Scientist: The target is an EthD domain-containing protein: MAKLIALYKHPENKEAFDDHYFNVHGPLTAKIPGLREMKVTKFSGSPMGGESKYYLMCEMIYDDMESMQHGMRSAEGKASGKDLMGFAGNLVTLMIGEDA

The starting binder is an antibody Fv: VH: QVQLVQSGAEVKKPGSSVKVSCKASGGTFSSPYTHWVRQAPGQGLEWIGRINLNNGKANYNQKFKGRATITADKSTSTAYMELSSLRSEDTAVYYCARGSRSTYTPFAYWGQGTLVTVSS VL: QIQLTQSPSSLSASVGDRVTITCSASSSVGAVYWYQQKPGKAPKAWIYYAKFRASGVPSRFSGSGSGTDYTLTISSLQPEDFATYYCQQSSYSGTTFGGGTKVEIK

Where do they meet?

Colleague: The site spans helical target residues from E15 to K31, loop residues I32 and L35, and a strand from R36 to K42. Binder residues carry H: or L: for heavy or light chain, target residues have no prefix, and numbering is sequential along each chain. All structures and binding changes here are predicted, not measured.

Scientist: H:R101 in CDR-H3 forms a salt bridge with D18, lies against F22 and sits near the like charge of K42. How do you rate H:R101L?

Colleague: Harmful to predicted binding, with no reliable pose. Leucine removes the repulsion, but offers D18 no polar partner, which may cost more.

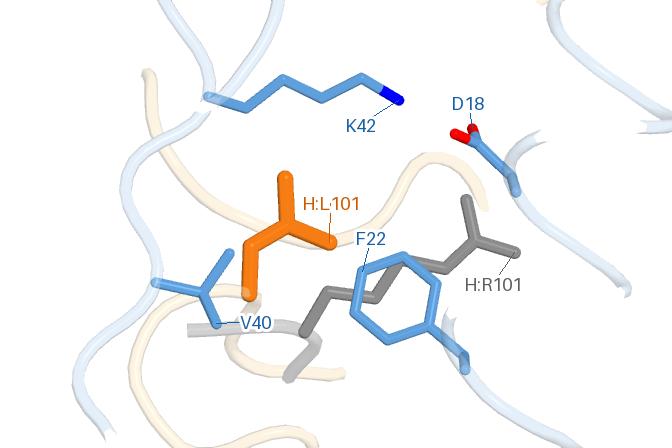
H:R101L is shown with the old side chain gray, the new one orange, and target D18, F22, V40 and K42 blue. Throughout, dashed lines are the polar contacts of just the one model drawn; the description keeps to bonds found in a majority of the models.

Scientist: H:N55 in CDR-H2 grazes E15. Would H:N55Y outcompete the incumbent, our best design so far?

Colleague: No, it is predicted to lose heavily, and its placement is uncertain. So faint a contact hardly explains that, though the ring may not fit.

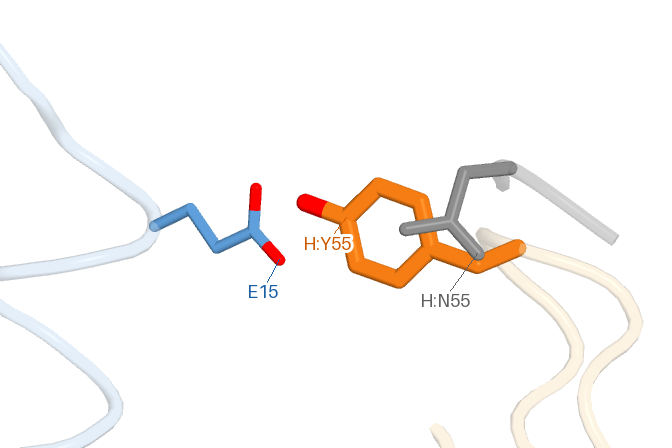
H:N55Y is shown beside target E15.

Scientist: H:Y104 in CDR-H3 hydrogen-bonds to Y21 and contacts F22, M38 and V40. L:F52 in CDR-L2 covers A30 and L35 through M38, while H:Y33 has no steady contact. How does H:Y33H+H:R101N+H:Y104W+L:F52L compare with the incumbent?

Colleague: Its computed affinity falls far short, with no dependable pose. Several interface side chains change together, so none can be blamed alone.

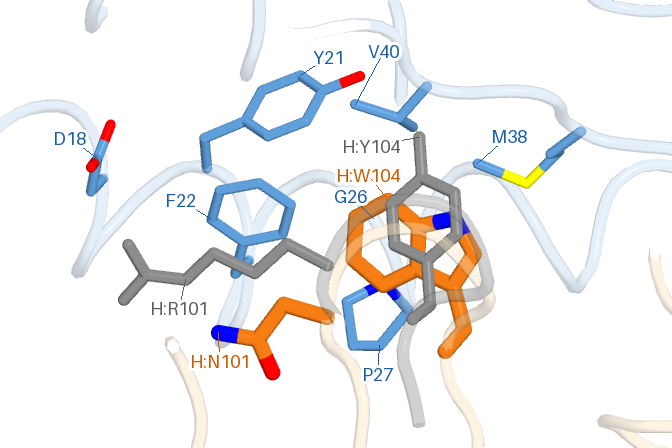
H:Y104W and H:R101N appear with target residues including D18, Y21, F22 and M38.

Scientist: Framework residue L:Y48 hydrogen-bonds to the M38 backbone, and L:G30 in CDR-L1 skims P27 and K31. Does H:R101K+H:Y104F+L:G30L+L:Y48R weaken or strengthen binding?

Colleague: It greatly weakens predicted binding and leaves the pose unsettled. Losing the tyrosine hydroxyls that bond to Y21 and M38 may contribute.

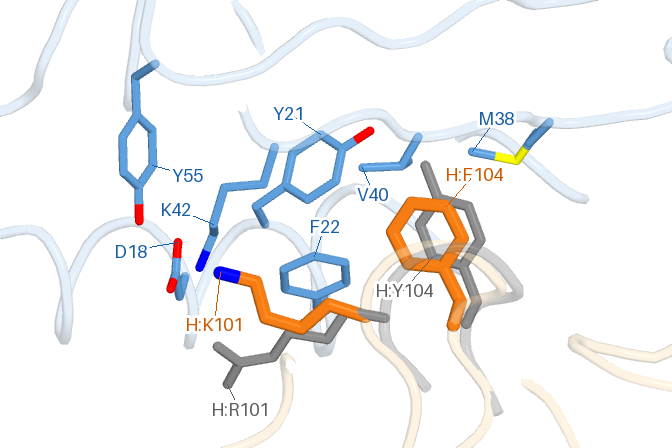
H:Y104F and H:R101K are laid onto the earlier pose near target D18, Y21, F22 and K42.

Scientist: L:Y49 in CDR-L2 bonds to the F22 backbone and nestles against G26, P27, A30 and M38. Rate L:Y49I.

Colleague: Very harmful, the prediction says, with no clear pose. Glycine leaves room on the helix for a flat ring, and branched isoleucine probably fits poorly there. It also lacks the hydroxyl.

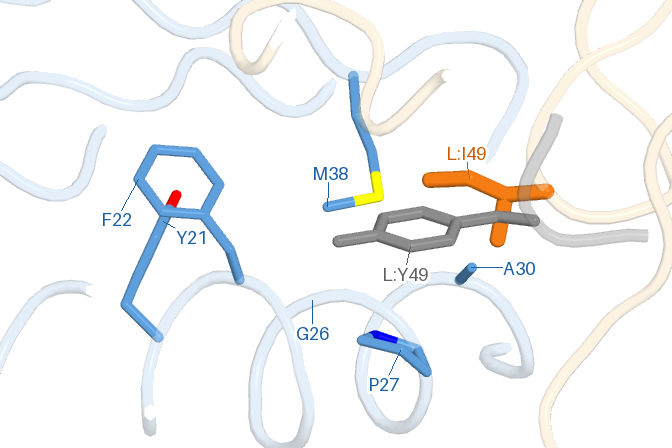
L:Y49I appears with target residues including F22, G26, P27 and A30.

Scientist: H:S102 brushes K39 and V40, and L:V29 has no lasting contact. Would H:S102T+H:Y104K+L:V29I+L:Y49K beat the incumbent?

Colleague: No, it is expected to lose badly, and its contacts cannot be trusted. Putting lysines where tyrosines cover largely nonpolar surface is a plausible cause.

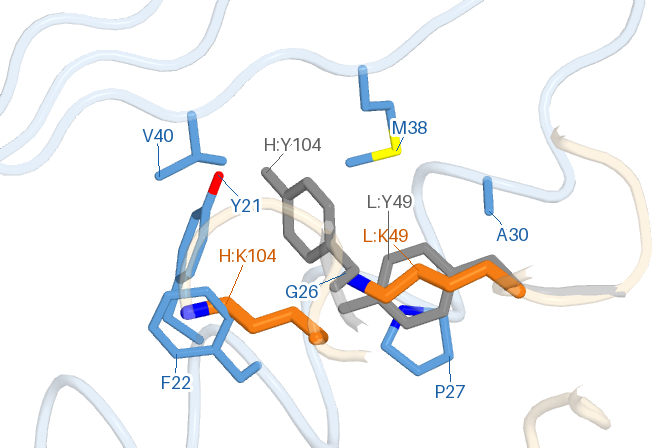
L:Y49K and H:Y104K are overlaid on the earlier pose near target F22, P27, M38 and V40.

Scientist: L:Y92 in CDR-L3 makes no steady contact. How does H:R101N+H:Y104F+L:F52L+L:Y92S compare in affinity?

Colleague: It is modelled far below the incumbent, without a convincing pose. Losses at D18, at Y21 and along the strand could add up.

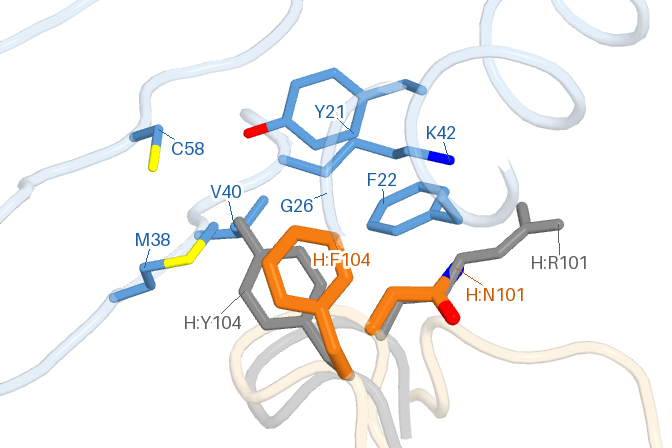
H:Y104F and H:R101N are drawn with target residues including Y21, F22, V40 and K42.

Scientist: Back to the arginine between D18 and K42. Does H:R101Y weaken or strengthen binding?

Colleague: It strengthens predicted binding and becomes the incumbent. H:Y101 hydrogen-bonds to D18 and rests against D18, F22 and K42. Tyrosine seems to relieve the repulsion while keeping a polar contact that leucine cannot make, so the salt bridge looks dispensable.

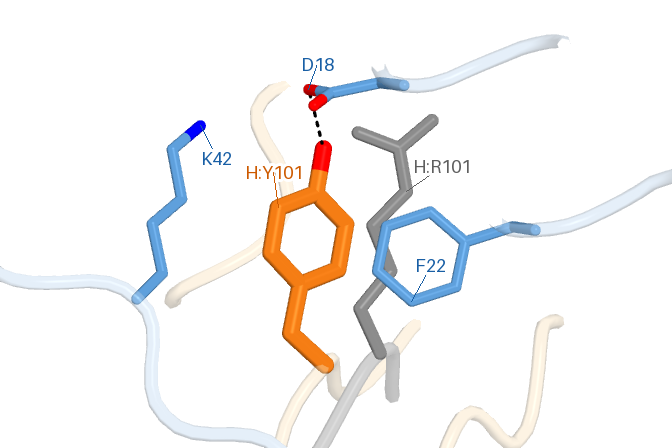
H:R101Y is shown among target D18, F22 and K42.

Scientist: In this incumbent, H:S102 bonds backbone to backbone with V40. H:S30 just reaches K42, L:S90 grazes N23, and L:Y92 brushes D19 and V24. Rate H:S30F+H:S102L+L:S90N+L:Y92W.

Colleague: Most likely very harmful, with no firm pose predicted. Every replacement is larger, so crowding might disrupt the pairing with V40.

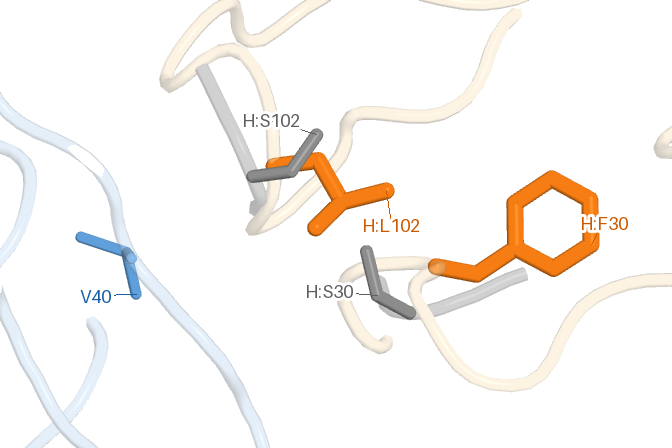
H:S102L and H:S30F are shown with target V40.

Scientist: H:Y104 now lies against F22 and bonds to N23. Would H:Y104R outcompete the incumbent?

Colleague: No, it is predicted to lose. Arginine reaches the M38 backbone with a hydrogen bond and touches V40, but leaves F22 and N23. That suggests a charged group is a poor trade for nonpolar packing here.

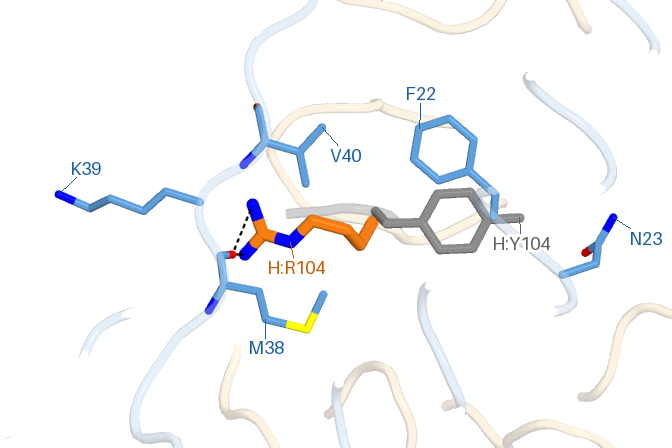
H:Y104R appears with target F22, N23, M38, K39 and V40.

Scientist: L:K51 in CDR-L2 hydrogen-bonds to the A30 backbone. How does L:K51D compare?

Colleague: Its predicted affinity falls far short, with no settled pose. Lysine can donate to carbonyls near the helix end, whereas aspartate cannot and is probably repelled.

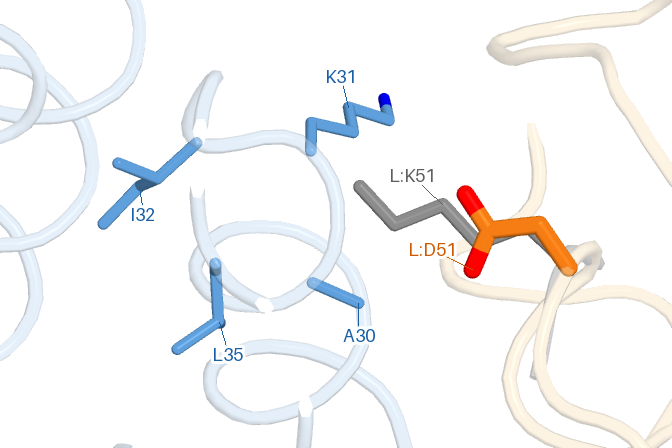
L:K51D is laid onto the earlier pose beside target A30, K31, I32 and L35.

Scientist: H:K57 only skims E15. Does H:K57V+H:Y101E+L:G30L+L:F52L, which also replaces the rings at D18 and along the strand, weaken or strengthen binding?

Colleague: It sharply weakens computed binding, and the pose is unresolved. Glutamate beside acidic D18 is one suspect, though it is not tested alone.

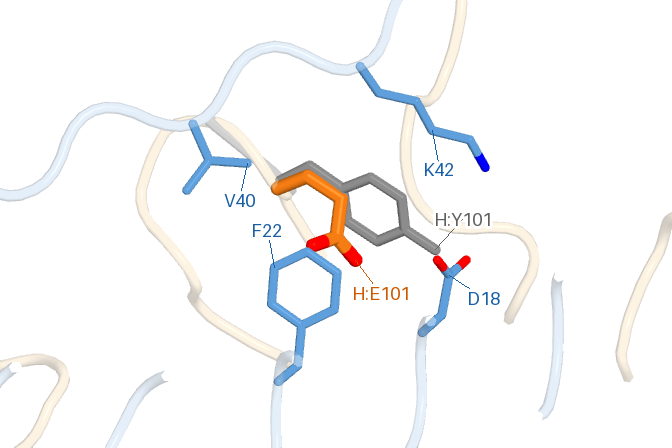
H:Y101E is overlaid on the earlier pose with target D18, F22, V40 and K42.

Scientist: H:T105 in CDR-H3 has no stable target contact. Rate H:T105S.

Colleague: Beneficial in the prediction, so it joins H:R101Y in the incumbent. Serine makes no steady contact either, so contacts do not explain the gain. Dropping a methyl group might let the loop settle.

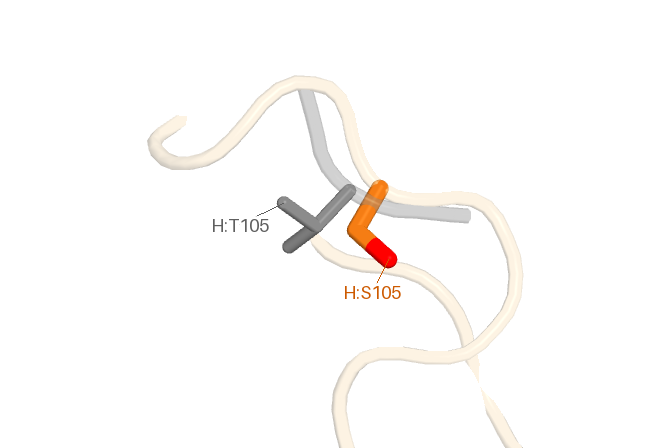
H:T105S is shown with no target residue close enough to draw.

Scientist: H:Y104 is back against Y21, F22, M38 and V40. Would H:Y104P+L:G30Y+L:Y48G+L:F52Y outcompete this incumbent?

Colleague: No, it is expected to lose by a wide margin, with no credible pose. Proline may distort CDR-H3, and glycine removes the side chain that bonds to M38.

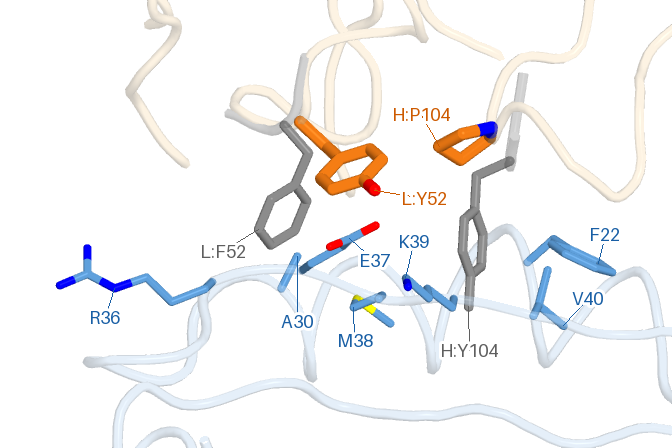
L:F52Y and H:Y104P are laid onto the earlier pose near target F22, A30 and R36 through V40.

Scientist: L:F52 still covers A30 and L35 through M38. How does L:F52L alone compare?

Colleague: It falls short in modelled affinity. Leucine keeps A30, R36 and M38 but loses L35 and E37. L:K51 gains contact with K31 and a bond to the I32 backbone, while the bonds from H:S30 to K42 and H:Y33 to E15 disappear. The broader ring probably spans the strand better.

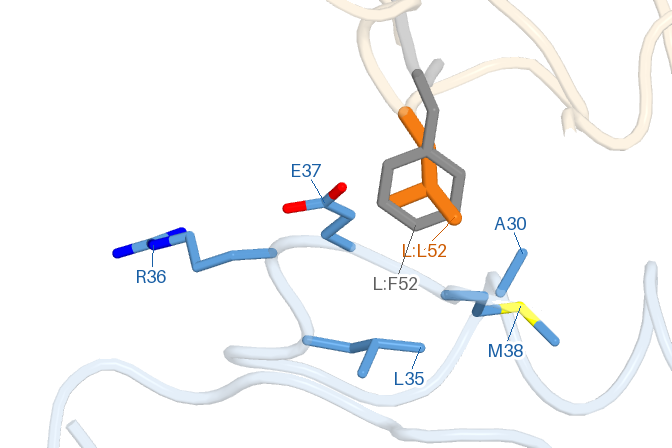
L:F52L is shown against target A30 and L35 through M38.

Scientist: L:Y49 retains its F22 backbone bond and its seat on the helix. Does L:Y49S weaken or strengthen binding?

Colleague: It weakens predicted binding severely, leaving no reliable pose. Serine has a hydroxyl but little reach. Taken with isoleucine, this suggests that neither polarity nor nonpolar bulk alone replaces tyrosine.

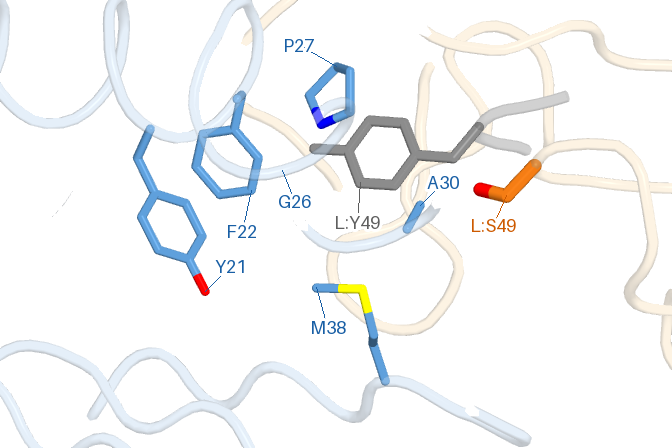
L:Y49S appears with target residues including F22, G26, P27 and A30.

Scientist: H:Y104 bonds to Y21 and covers F22, M38 and V40. L:G30 skims P27 and K31, L:S90 grazes N23, and L:Y92 has no steady partner. Rate H:Y104L+L:G30A+L:S90N+L:Y92R.

Colleague: Beneficial to predicted binding, and all are kept. H:L104 holds F22, M38 and V40 without Y21, and L:A30 rests on P27. L:N90 still only grazes N23, L:R92 has no steady contact, and the bond from H:Y33 to E15 is lost. Better nonpolar fit may explain the gain, but no edit is isolated.

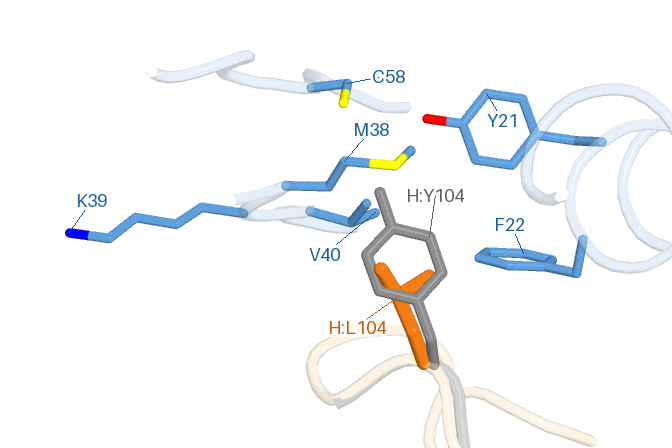
H:Y104L is drawn with target residues including Y21, F22, M38 and V40.

Scientist: Which design is best overall?

Colleague: The one carrying H:R101Y+H:Y104L+H:T105S+L:G30A+L:S90N+L:Y92R: VH: QVQLVQSGAEVKKPGSSVKVSCKASGGTFSSPYTHWVRQAPGQGLEWIGRINLNNGKANYNQKFKGRATITADKSTSTAYMELSSLRSEDTAVYYCARGSYSTLSPFAYWGQGTLVTVSS VL: QIQLTQSPSSLSASVGDRVTITCSASSSVAAVYWYQQKPGKAPKAWIYYAKFRASGVPSRFSGSGSGTDYTLTISSLQPEDFATYYCQQNSRSGTTFGGGTKVEIK

It is predicted to bind far better than the start, with moderate confidence in its interface.

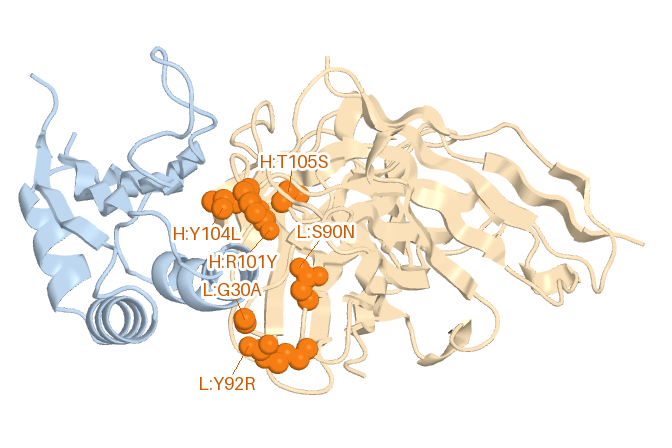
The final complex shows the target pale blue, the binder pale orange, and side chains that differ from the start as orange spheres.

Scientist: What does this target want from a binder?

Colleague: On the light chain, the predictions favor L:Y49 against the helix, L:F52 across the strand, and hydrogen-bond donors to the target backbone at L:Y48, L:Y49 and L:K51. Small L:A30 fits against P27.

On the heavy chain, they favor a neutral, polar ring at H:101 between D18, F22 and K42, a nonpolar side chain at H:104 over F22, M38 and V40, and serine at H:105. They also favor keeping H:N55, which bonds to E15 in the final model. Support for H:L104 and L:A30 comes only from a combined variant.

They argue against shrinking the CDR-L2 rings, an acid at L:51, leucine at H:101, positive charge at H:104 and a bulky ring at H:55.